Designing a nanobody against a DUF2442 domain-containing protein

The site on this bacterial DUF2442 domain-containing protein posed a problem of mixed chemistry. Its centre was a stretch of helix and loop rich in proline and other nonpolar side chains, which offered few hydrogen-bonding partners beyond the backbone, while its rim carried charged and aromatic groups. A binder had to cover the greasy centre without stranding polar groups away from water.

The target sequence was: MFYPRIKDVKPLKDYTLIVAFDNGQIKKYDMRPLIAMPPFDILKDPLLFSMARVEAGGYGISWSDELDLSEYELWEHGELIANADAPPEG

The starting nanobody (VHH) sequence was: QLQLVESGGGLVQAGGSLRLSCTASGSTVLMGWFRQGPGKEREFVASILVGSGRTYYVDSVKGRFTISRDNAKNTLYLQMNSLKSEDTAVYYCAAIPPGSSGGYIHWGKGTRVTVSS

A model of the two together, with the target as the first chain:
């Protein structure tokens, strides 16, 4: 296993995503740079941004059928904010 | 001071191909291409997430244009195939740098593409 799956996502009003992974780590991901340019610019609407949901299986989050971010992007480029390290397998 | 330098524009016959390049002077998190045709507003063409490589396209270019990036050269490409007269435009490189100052699009100077019949 190279990286964990997404367990939960919480979009905040400042366009930060709080992403909980199934290994117990929580990362933040800053969407503010991305919402300046298509395709993410529609998320400047805070109601749309707030609709983020975890895709089935934890392989990403999505706002629509055509707008998503992968667990790779959130894991590799998110900033660790809570350190509840679990072993890679249990 | 992120700087973007485009190249590769020119005159090409309909059905032909061109490859545009854009070299960035610094770090980016999202890069893309826009174009502005005669008498039209600037429109989105394609973008790529620098981290994951995920790509996005406007419907009118899907299957004909391919955006890609060479991470080692910090260079964005747009391969344009099956060109049509409506693709005639100035093509602009666009990029979003990381961090708090990345809330707006940085633009290149543009490179002109003319598609003749």
């Amino acid at each position: 296993m190279f990286y964990p799956r997404i367990k939960d996502v919480k979009p905040l009003k400042d366009y930060t995503l709080i992403v909980a992974f199934d290994n117990g780590q929580i990362k933040k991901y800053d969407m503010r740079p991305l919402i300046a340019m298509p395709p993410f610019d529609i998320l400047k609407d805070p109601l749309l941004f707030s609709m983020a949901r975890v895709e089935a299986g934890g392989y990403g989050i999505s706002w629509s059928d055509e707008l998503d971010l992968s667990e790779y992007e959130l894991w590799e480029h998110g900033e660790l904010i809570a350190n509840a390290d679990a072993p890679p397998e249990g | 001071q992120l700087q973007l330098v485009e190249s590769g524009g020119g005159l090409v016959q309909a059905g032909g191909s061109l490859r545009l390049s854009c070299t960035a002077s610094g770090s980016t998190v999202l890069m893309g291409w826009f174009r502005q045709g005669p008498g039209k507003e600037r429109e989105f063409v394609a973008s790529i997430l620098v981290g994951s490589g995920r790509t996005y396209y406007v419907d009118s270019v899907k299957g004909r244009f391919t955006i890609s990036r060479d991470n080692a050269k910090n260079t964005l490409y747009l391969q344009m195939n099956s060109l049509k007269s409506e693709d005639t435009a100035v093509y602009y490189c666009a990029a979003i740098p990381p961090g708090s100052s990345g809330g707006y699009i940085h633009w290149g100077k543009g490179t002109r593409v003319t598609v003749s019949s």

Residues were numbered sequentially along each chain, not by an antibody scheme. All structures were predictions, and every effect on binding was computed from them rather than measured.

In the starting model, binder Leu30, Phe34, Phe44, Leu49 and Tyr56 covered target Leu34 and the run from Met37 to Phe40, while binder Ile96 and Ile105 together met target Pro33, Ala36 and Met37. Binder Ser47 hydrogen-bonded to the backbone of target Pro38, binder Ser52 lay against target Tyr72, and binder Arg54 formed a salt bridge with target Asp68. A script chose the replacements, all in the binder, and each mutant was built on and compared with the best design so far, called the reference.

Relative to the starting reference, Leu30Met made the nanobody a better predicted binder. Leucine had touched target Leu34 and Met37; methionine kept both and also reached Phe40. Its longer, unbranched side chain probably fitted further into this nonpolar patch. The mutant became the reference.

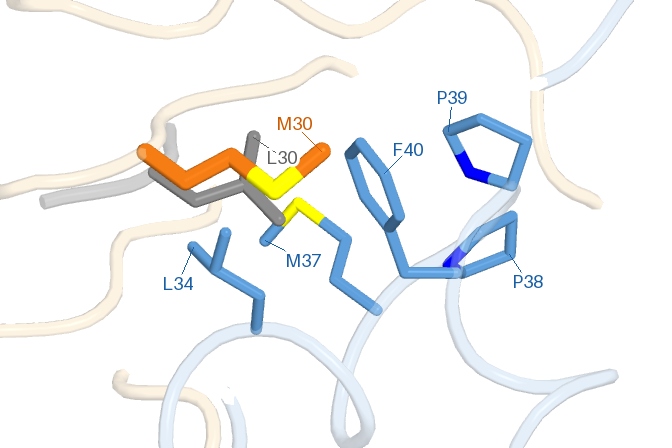
Leu30Met is shown with the old side chain in gray, the new one in orange, and target Leu34, Met37, Pro38, Pro39 and Phe40 in blue. Throughout, dashed lines are the polar contacts of just the one model drawn; the text goes by what most predictions agree on, which may be fewer bonds.

For binding to the target, Leu49Ile/Ile96Gln was predicted to be beneficial. Binder Ile49 met target Leu34 and Phe40, as leucine had. Binder Gln96 kept target Pro33 and Met37 and added Ala36. Elsewhere, binder Val29 gained target Pro33, and binder Ile105 lost target Met37. A slender side chain with a polar tip may suit the edge of a nonpolar patch, although neither replacement could be credited alone. Both were carried forward.

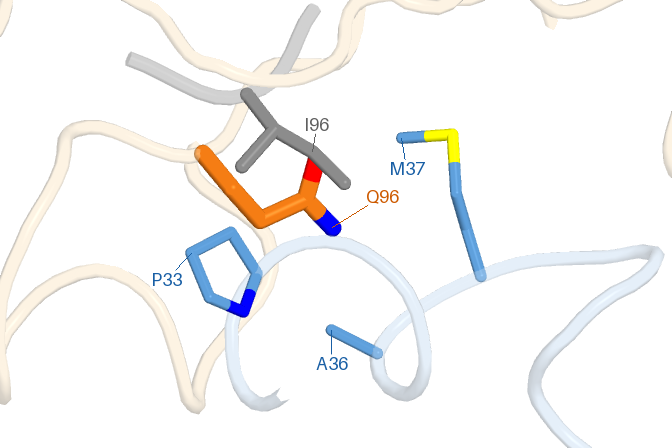
Ile96Gln is shown beside target Pro33, Ala36 and Met37.

The computed outcome of Tyr56Trp/Gln96Tyr for engagement of the target was a large loss. Binder Trp56 lay against the same target residues as the tyrosine, Pro39 and Phe40. At binder position 96, tyrosine retained target Pro33 and Ala36 but exchanged Met37 for Arg32. Either larger side chain might have fitted poorly, and the contacts did not reveal which. The reference stayed as it was.

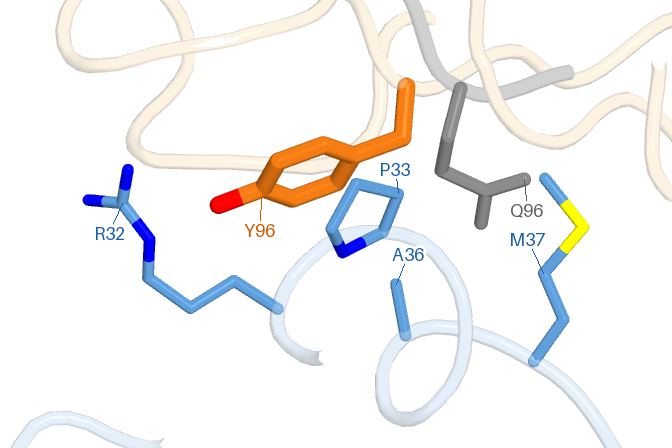
Gln96Tyr is shown with target Arg32, Pro33, Ala36 and Met37.

Relative to the reference, Ser52Phe/Pro98Phe gave a far poorer predicted binder. Binder Ser52 had rested against target Tyr72 and made a backbone hydrogen bond with Glu73, whereas binder Pro98 had no stable partner. The mutant could not be placed reliably on the target, so its new contacts were unknown. Crowding at position 52 was one plausible cause, and losing proline's restraint on its loop was another. Neither replacement was kept.

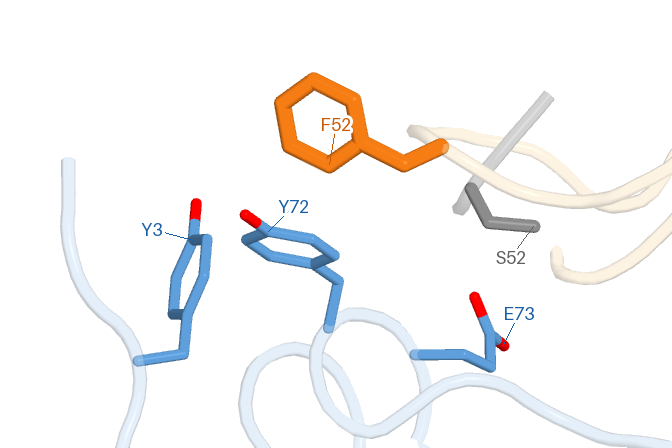
Ser52Phe is shown near target Tyr3, Tyr72 and Glu73.

For modelled binding, Met31Tyr was strongly detrimental and was discarded. Both side chains only grazed target Met37, whose contact with binder Gln96 passed to binder Ile105. These small shifts did not explain so large a loss. The ring may have disturbed the nanobody's own packing beneath its binding loops.

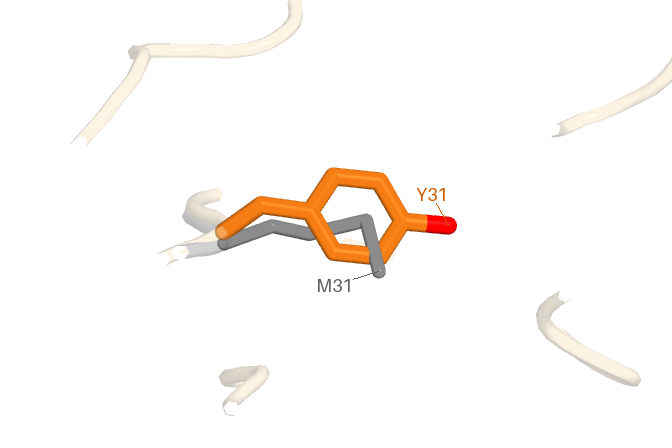
Met31Tyr is shown with no target residue close enough to be drawn.

The predicted outcome of Ala95Val/Gly102Trp was a large loss of engagement. Binder position 95 scarcely met target Met37 before or after. Binder Gly102 had brushed target Arg32, Pro33 and Ala36, while tryptophan settled against Ile35 and Lys44. New contacts were therefore no guarantee of improvement: the branched valine may have strained the base of the loop, or the indole may have fitted awkwardly. The pair was dropped.

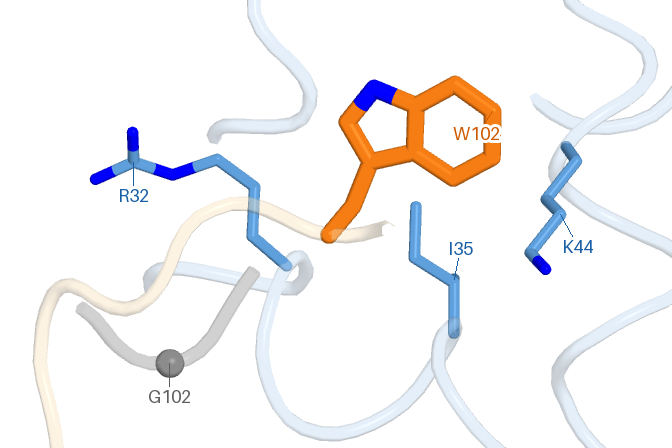
Gly102Trp is shown with target Arg32, Ile35 and Lys44, with the old binder laid onto the new pose.

Compared with the reference, Ser52Lys/Gln96Trp made the nanobody a much poorer binder in the prediction. It replaced the serine beside target Tyr72 and Glu73 and the glutamine over target Pro33, Ala36 and Met37, and no trustworthy complex emerged. Lysine near a glutamate might look attractive, but both new side chains needed more room, which may have been unavailable. The reference was retained.

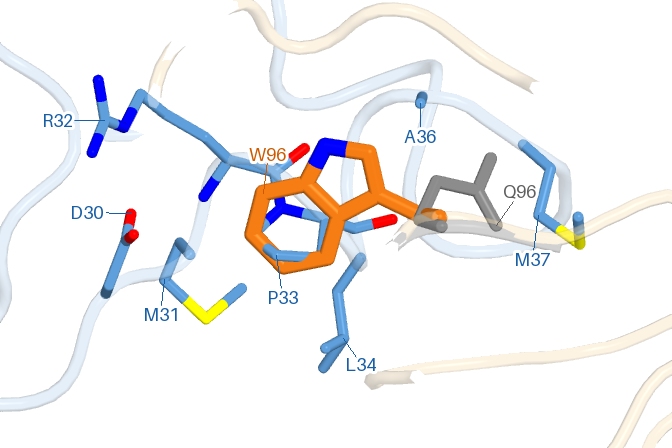
Gln96Trp is laid onto the earlier design's pose, near target residues including Arg32, Pro33, Ala36 and Met37.

For binding to the target, Ala95Trp/Gln96Phe was computed to be highly detrimental. Binder Ala95 had made only glancing contact with target Met37, while its neighbour Gln96 sat directly on the target helix. The mutant's position was too uncertain to assign contacts. Two adjacent aromatic side chains could have distorted the start of the loop, and neither was carried forward.

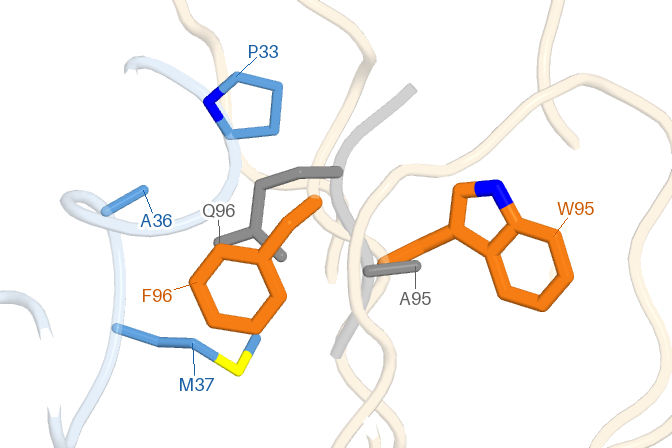
Ala95Trp/Gln96Phe is laid onto the earlier design's pose beside target Pro33, Ala36 and Met37.

The outcome of Arg54Gly/Pro98Asn for predicted engagement was a large loss. The salt bridge from binder Arg54 to target Asp68 disappeared, and position 98 still had no lasting contact. Binder Ser52 gained packing against target Glu73, and target Met37 again traded binder Gln96 for Ile105. The missing charge pair was a likely contributor, although adding glycine and removing proline could also have loosened the loops. The mutant was set aside.

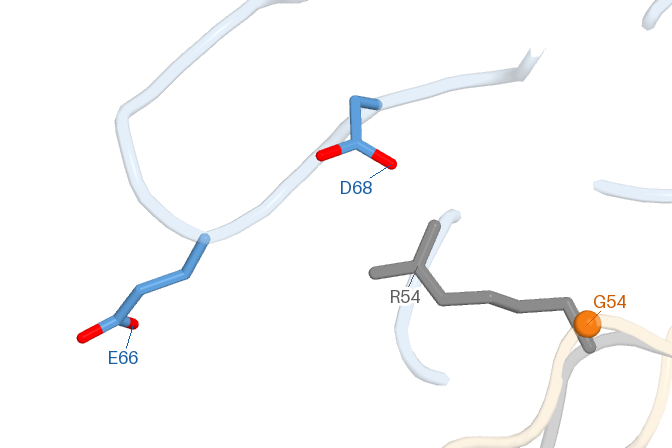
Arg54Gly is shown with target Glu66 and Asp68.

Relative to the reference, Ser52Asp/Gly99Ser produced a far poorer modelled binder, with no dependable placement on the target. Aspartate introduced a negative charge where serine had adjoined target Tyr72 and Glu73, so repulsion was possible, though charge could not explain the other mutants at position 52. Binder Gly99 had only skimmed target Asp30 and Arg32, but its backbone freedom may have mattered. The reference was unchanged.

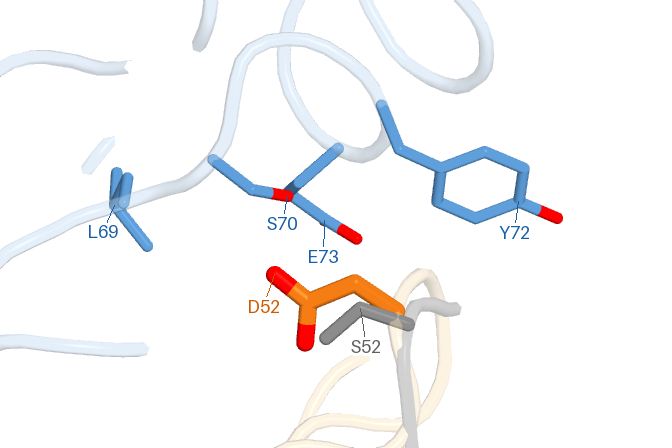
Ser52Asp is laid onto the earlier design's pose near target Leu69, Ser70, Tyr72 and Glu73.

For predicted binding, Gln96Phe/Pro98Met was severely detrimental and was not kept. Binder Gln96 had covered target Pro33, Ala36 and Met37, and binder Pro98 had made no regular contact; the mutant yielded no reliable arrangement to compare. Every aromatic residue tried at position 96 had accompanied a large loss. This suggested a poor fit for rings there, although each came with a second replacement.

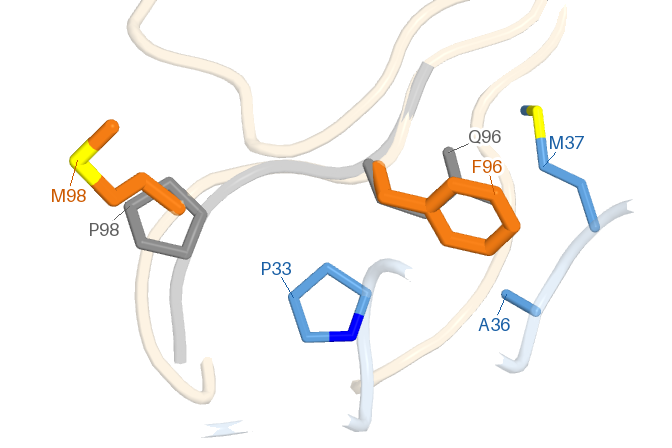
Gln96Phe/Pro98Met is laid onto the earlier design's pose with target Pro33, Ala36 and Met37.

The modelled outcome of Ile105Asp was a large loss of engagement. Binder Ile105 had leaned on target Ala36, and with aspartate the complex could no longer be predicted with confidence. Here a single replacement was responsible. A carboxylate is costly to remove from water, and alanine's methyl group probably offered nothing in return. Isoleucine was retained.

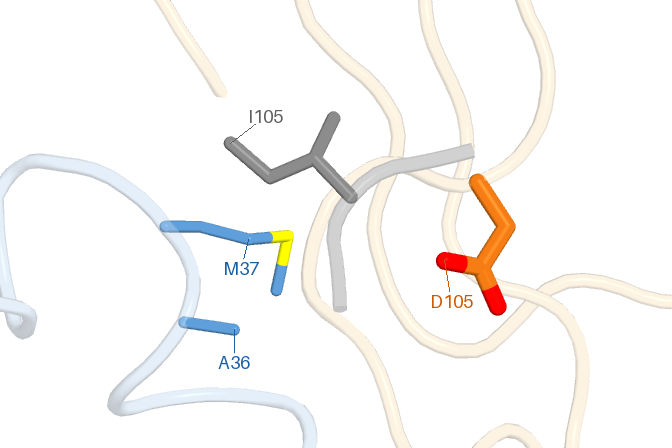
Ile105Asp is shown beside target Ala36 and Met37.

Against the reference, Val29Ile/Met30Leu made the nanobody a much poorer predicted binder. Binder position 29 still met target Pro33, and position 30 still met target Leu34 and Met37; methionine's earlier contact with Phe40 was no longer evident in the reference. The differences lay further away. Binder Ile49 lost target Leu34, binder Ser52 lost target Tyr72 and its hydrogen bond to Glu73, and binder Ile105 regained target Met37. Two conservative replacements had apparently shifted how the nanobody sat, and both were dropped.

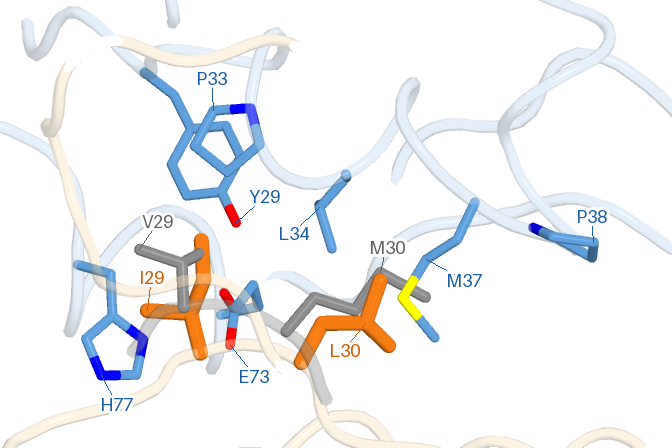
Val29Ile/Met30Leu is shown with target residues including Pro33, Leu34, Met37 and Glu73.

For binding to the target, Met30Phe/Gly102Tyr was predicted to be strongly beneficial. Binder Phe30 kept target Leu34 and Met37 and reached Phe40. Where glycine had hardly made contact, binder Tyr102 lay against target Tyr15, Arg32, Ile35, Ala36 and Lys44. Binder Gly99 gained a backbone hydrogen bond to target Arg32 and binder Ile49 reached target Glu73, while binder Gln96 lost target Met37. Phenylalanine plausibly filled the nonpolar centre, and tyrosine, a ring with a polar tip, suited the mixed rim. Their contributions were not separated, and both entered the new reference.

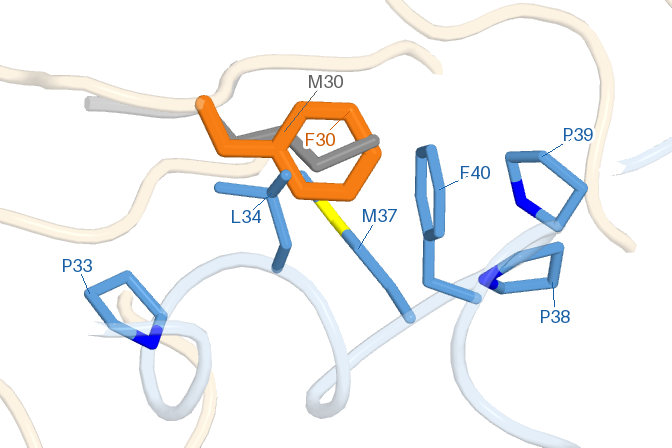
Met30Phe is shown with target Pro33, Leu34, Met37, Pro38, Pro39 and Phe40.

The computed outcome of Phe30Leu/Tyr102Asp for engagement was a large loss. Binder Leu30 held target Leu34 and Met37 but fell short of Phe40, and binder Asp102 kept none of tyrosine's contacts. The hydrogen bonds from binder Ser47 and Gly99 also vanished. Binder Ala94 and Ile105 gained target Met37, and binder Gln96 hydrogen-bonded to the backbone of target Pro33, evidently without compensating. The result supported the value of the aromatic pair without ranking its members, and the reference stood.

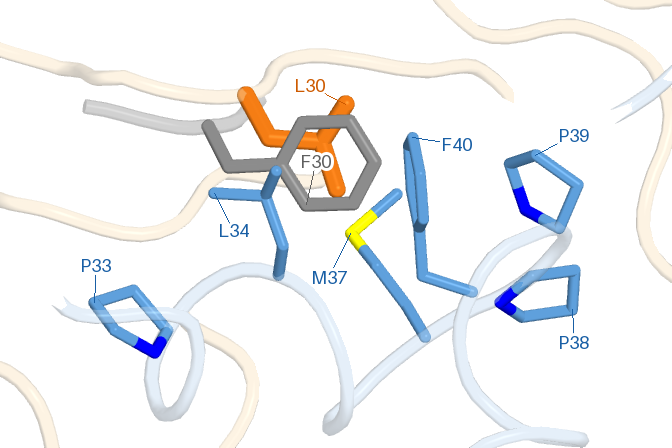
Phe30Leu is shown among target residues including Leu34, Met37 and Phe40.

Relative to the reference, Val29Phe/Ile49Leu gave a far poorer predicted binder. Binder Val29 had touched target Pro33, and binder Ile49 had spanned target Leu34, Phe40 and Glu73, but the mutant had no convincing bound position. Leucine at position 49 had been compatible with the starting complex, so suspicion fell more on the bulky Phe29, without proof. Neither replacement was adopted.

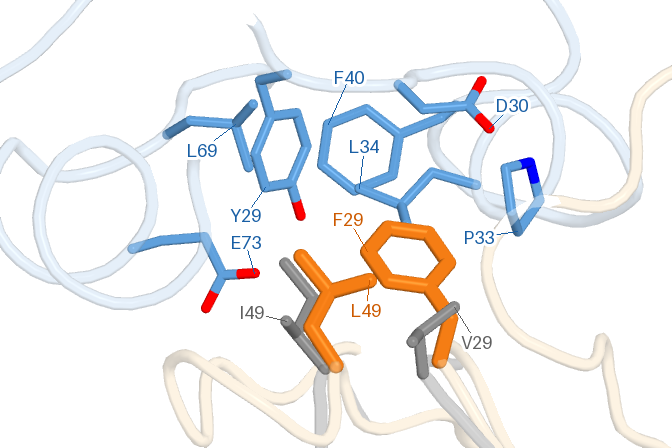
Val29Phe/Ile49Leu is laid onto the earlier design's pose, near target residues including Pro33, Leu34, Phe40 and Glu73.

For modelled binding, Ser52Thr/Tyr102Arg was strongly detrimental and left the geometry of the complex unresolved. Arginine put a positive charge where tyrosine had lain against target Arg32 and Lys44, which may have caused repulsion as well as lost packing. Threonine added a branch beside target Tyr72 and Glu73 and could also have contributed. The reference was kept.

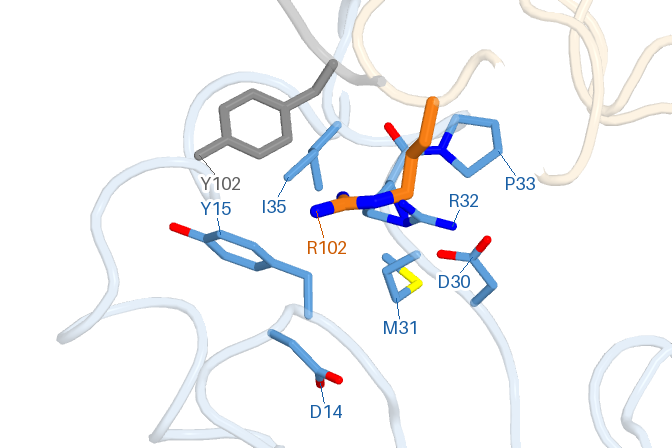
Tyr102Arg is laid onto the earlier design's pose, near target residues including Tyr15, Arg32 and Ile35.

The best design overall thus carried Leu30Phe/Leu49Ile/Ile96Gln/Gly102Tyr relative to the start. It was predicted to bind far better than the starting nanobody, and its interface was modelled with confidence.

Its sequence was: QLQLVESGGGLVQAGGSLRLSCTASGSTVFMGWFRQGPGKEREFVASIIVGSGRTYYVDSVKGRFTISRDNAKNTLYLQMNSLKSEDTAVYYCAAQPPGSSYGYIHWGKGTRVTVSS

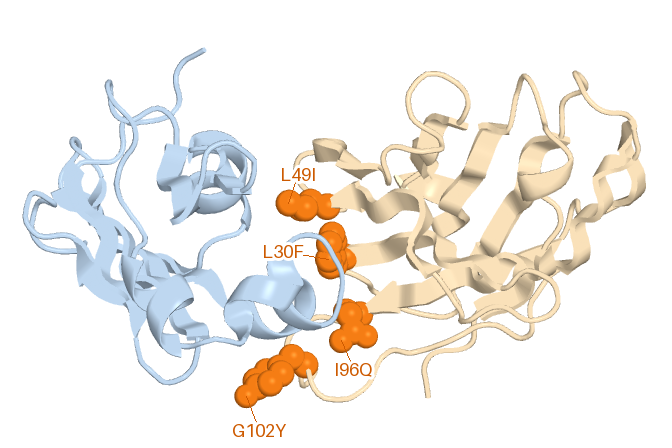
The whole final complex is shown with the target in pale blue, the binder in pale orange, and the side chains that differ from the start as orange spheres.

The predictions favored a nonpolar cover for target Leu34 and Met37 through Phe40, supplied by binder Phe30, Phe34, Phe44, Ile49 and Tyr56. At position 30 they preferred methionine to leucine, and phenylalanine did best when paired with Tyr102, whose neutral ring spanned the rim around target Arg32 and Lys44. Over target Pro33 and Ala36, they favored the binder's compact Val29, slender Gln96 and hydrophobic Ile105. Polar links completed the interface: binder Ser47 to the backbone of target Pro38, binder Arg54 and Tyr56 to the side chain and backbone of target Asp68, and backbone hydrogen bonds from binder Ser52 and Gly99 to target Glu73 and Arg32, respectively.

The clearest things to avoid in the binder, because each was tested alone, were tyrosine at position 31 and aspartate at 105. On the weaker evidence of paired replacements, the predictions also disfavored rings at 96, charge at 102, larger side chains at 29, 52 and 95, and the removal of Arg54 or Pro98.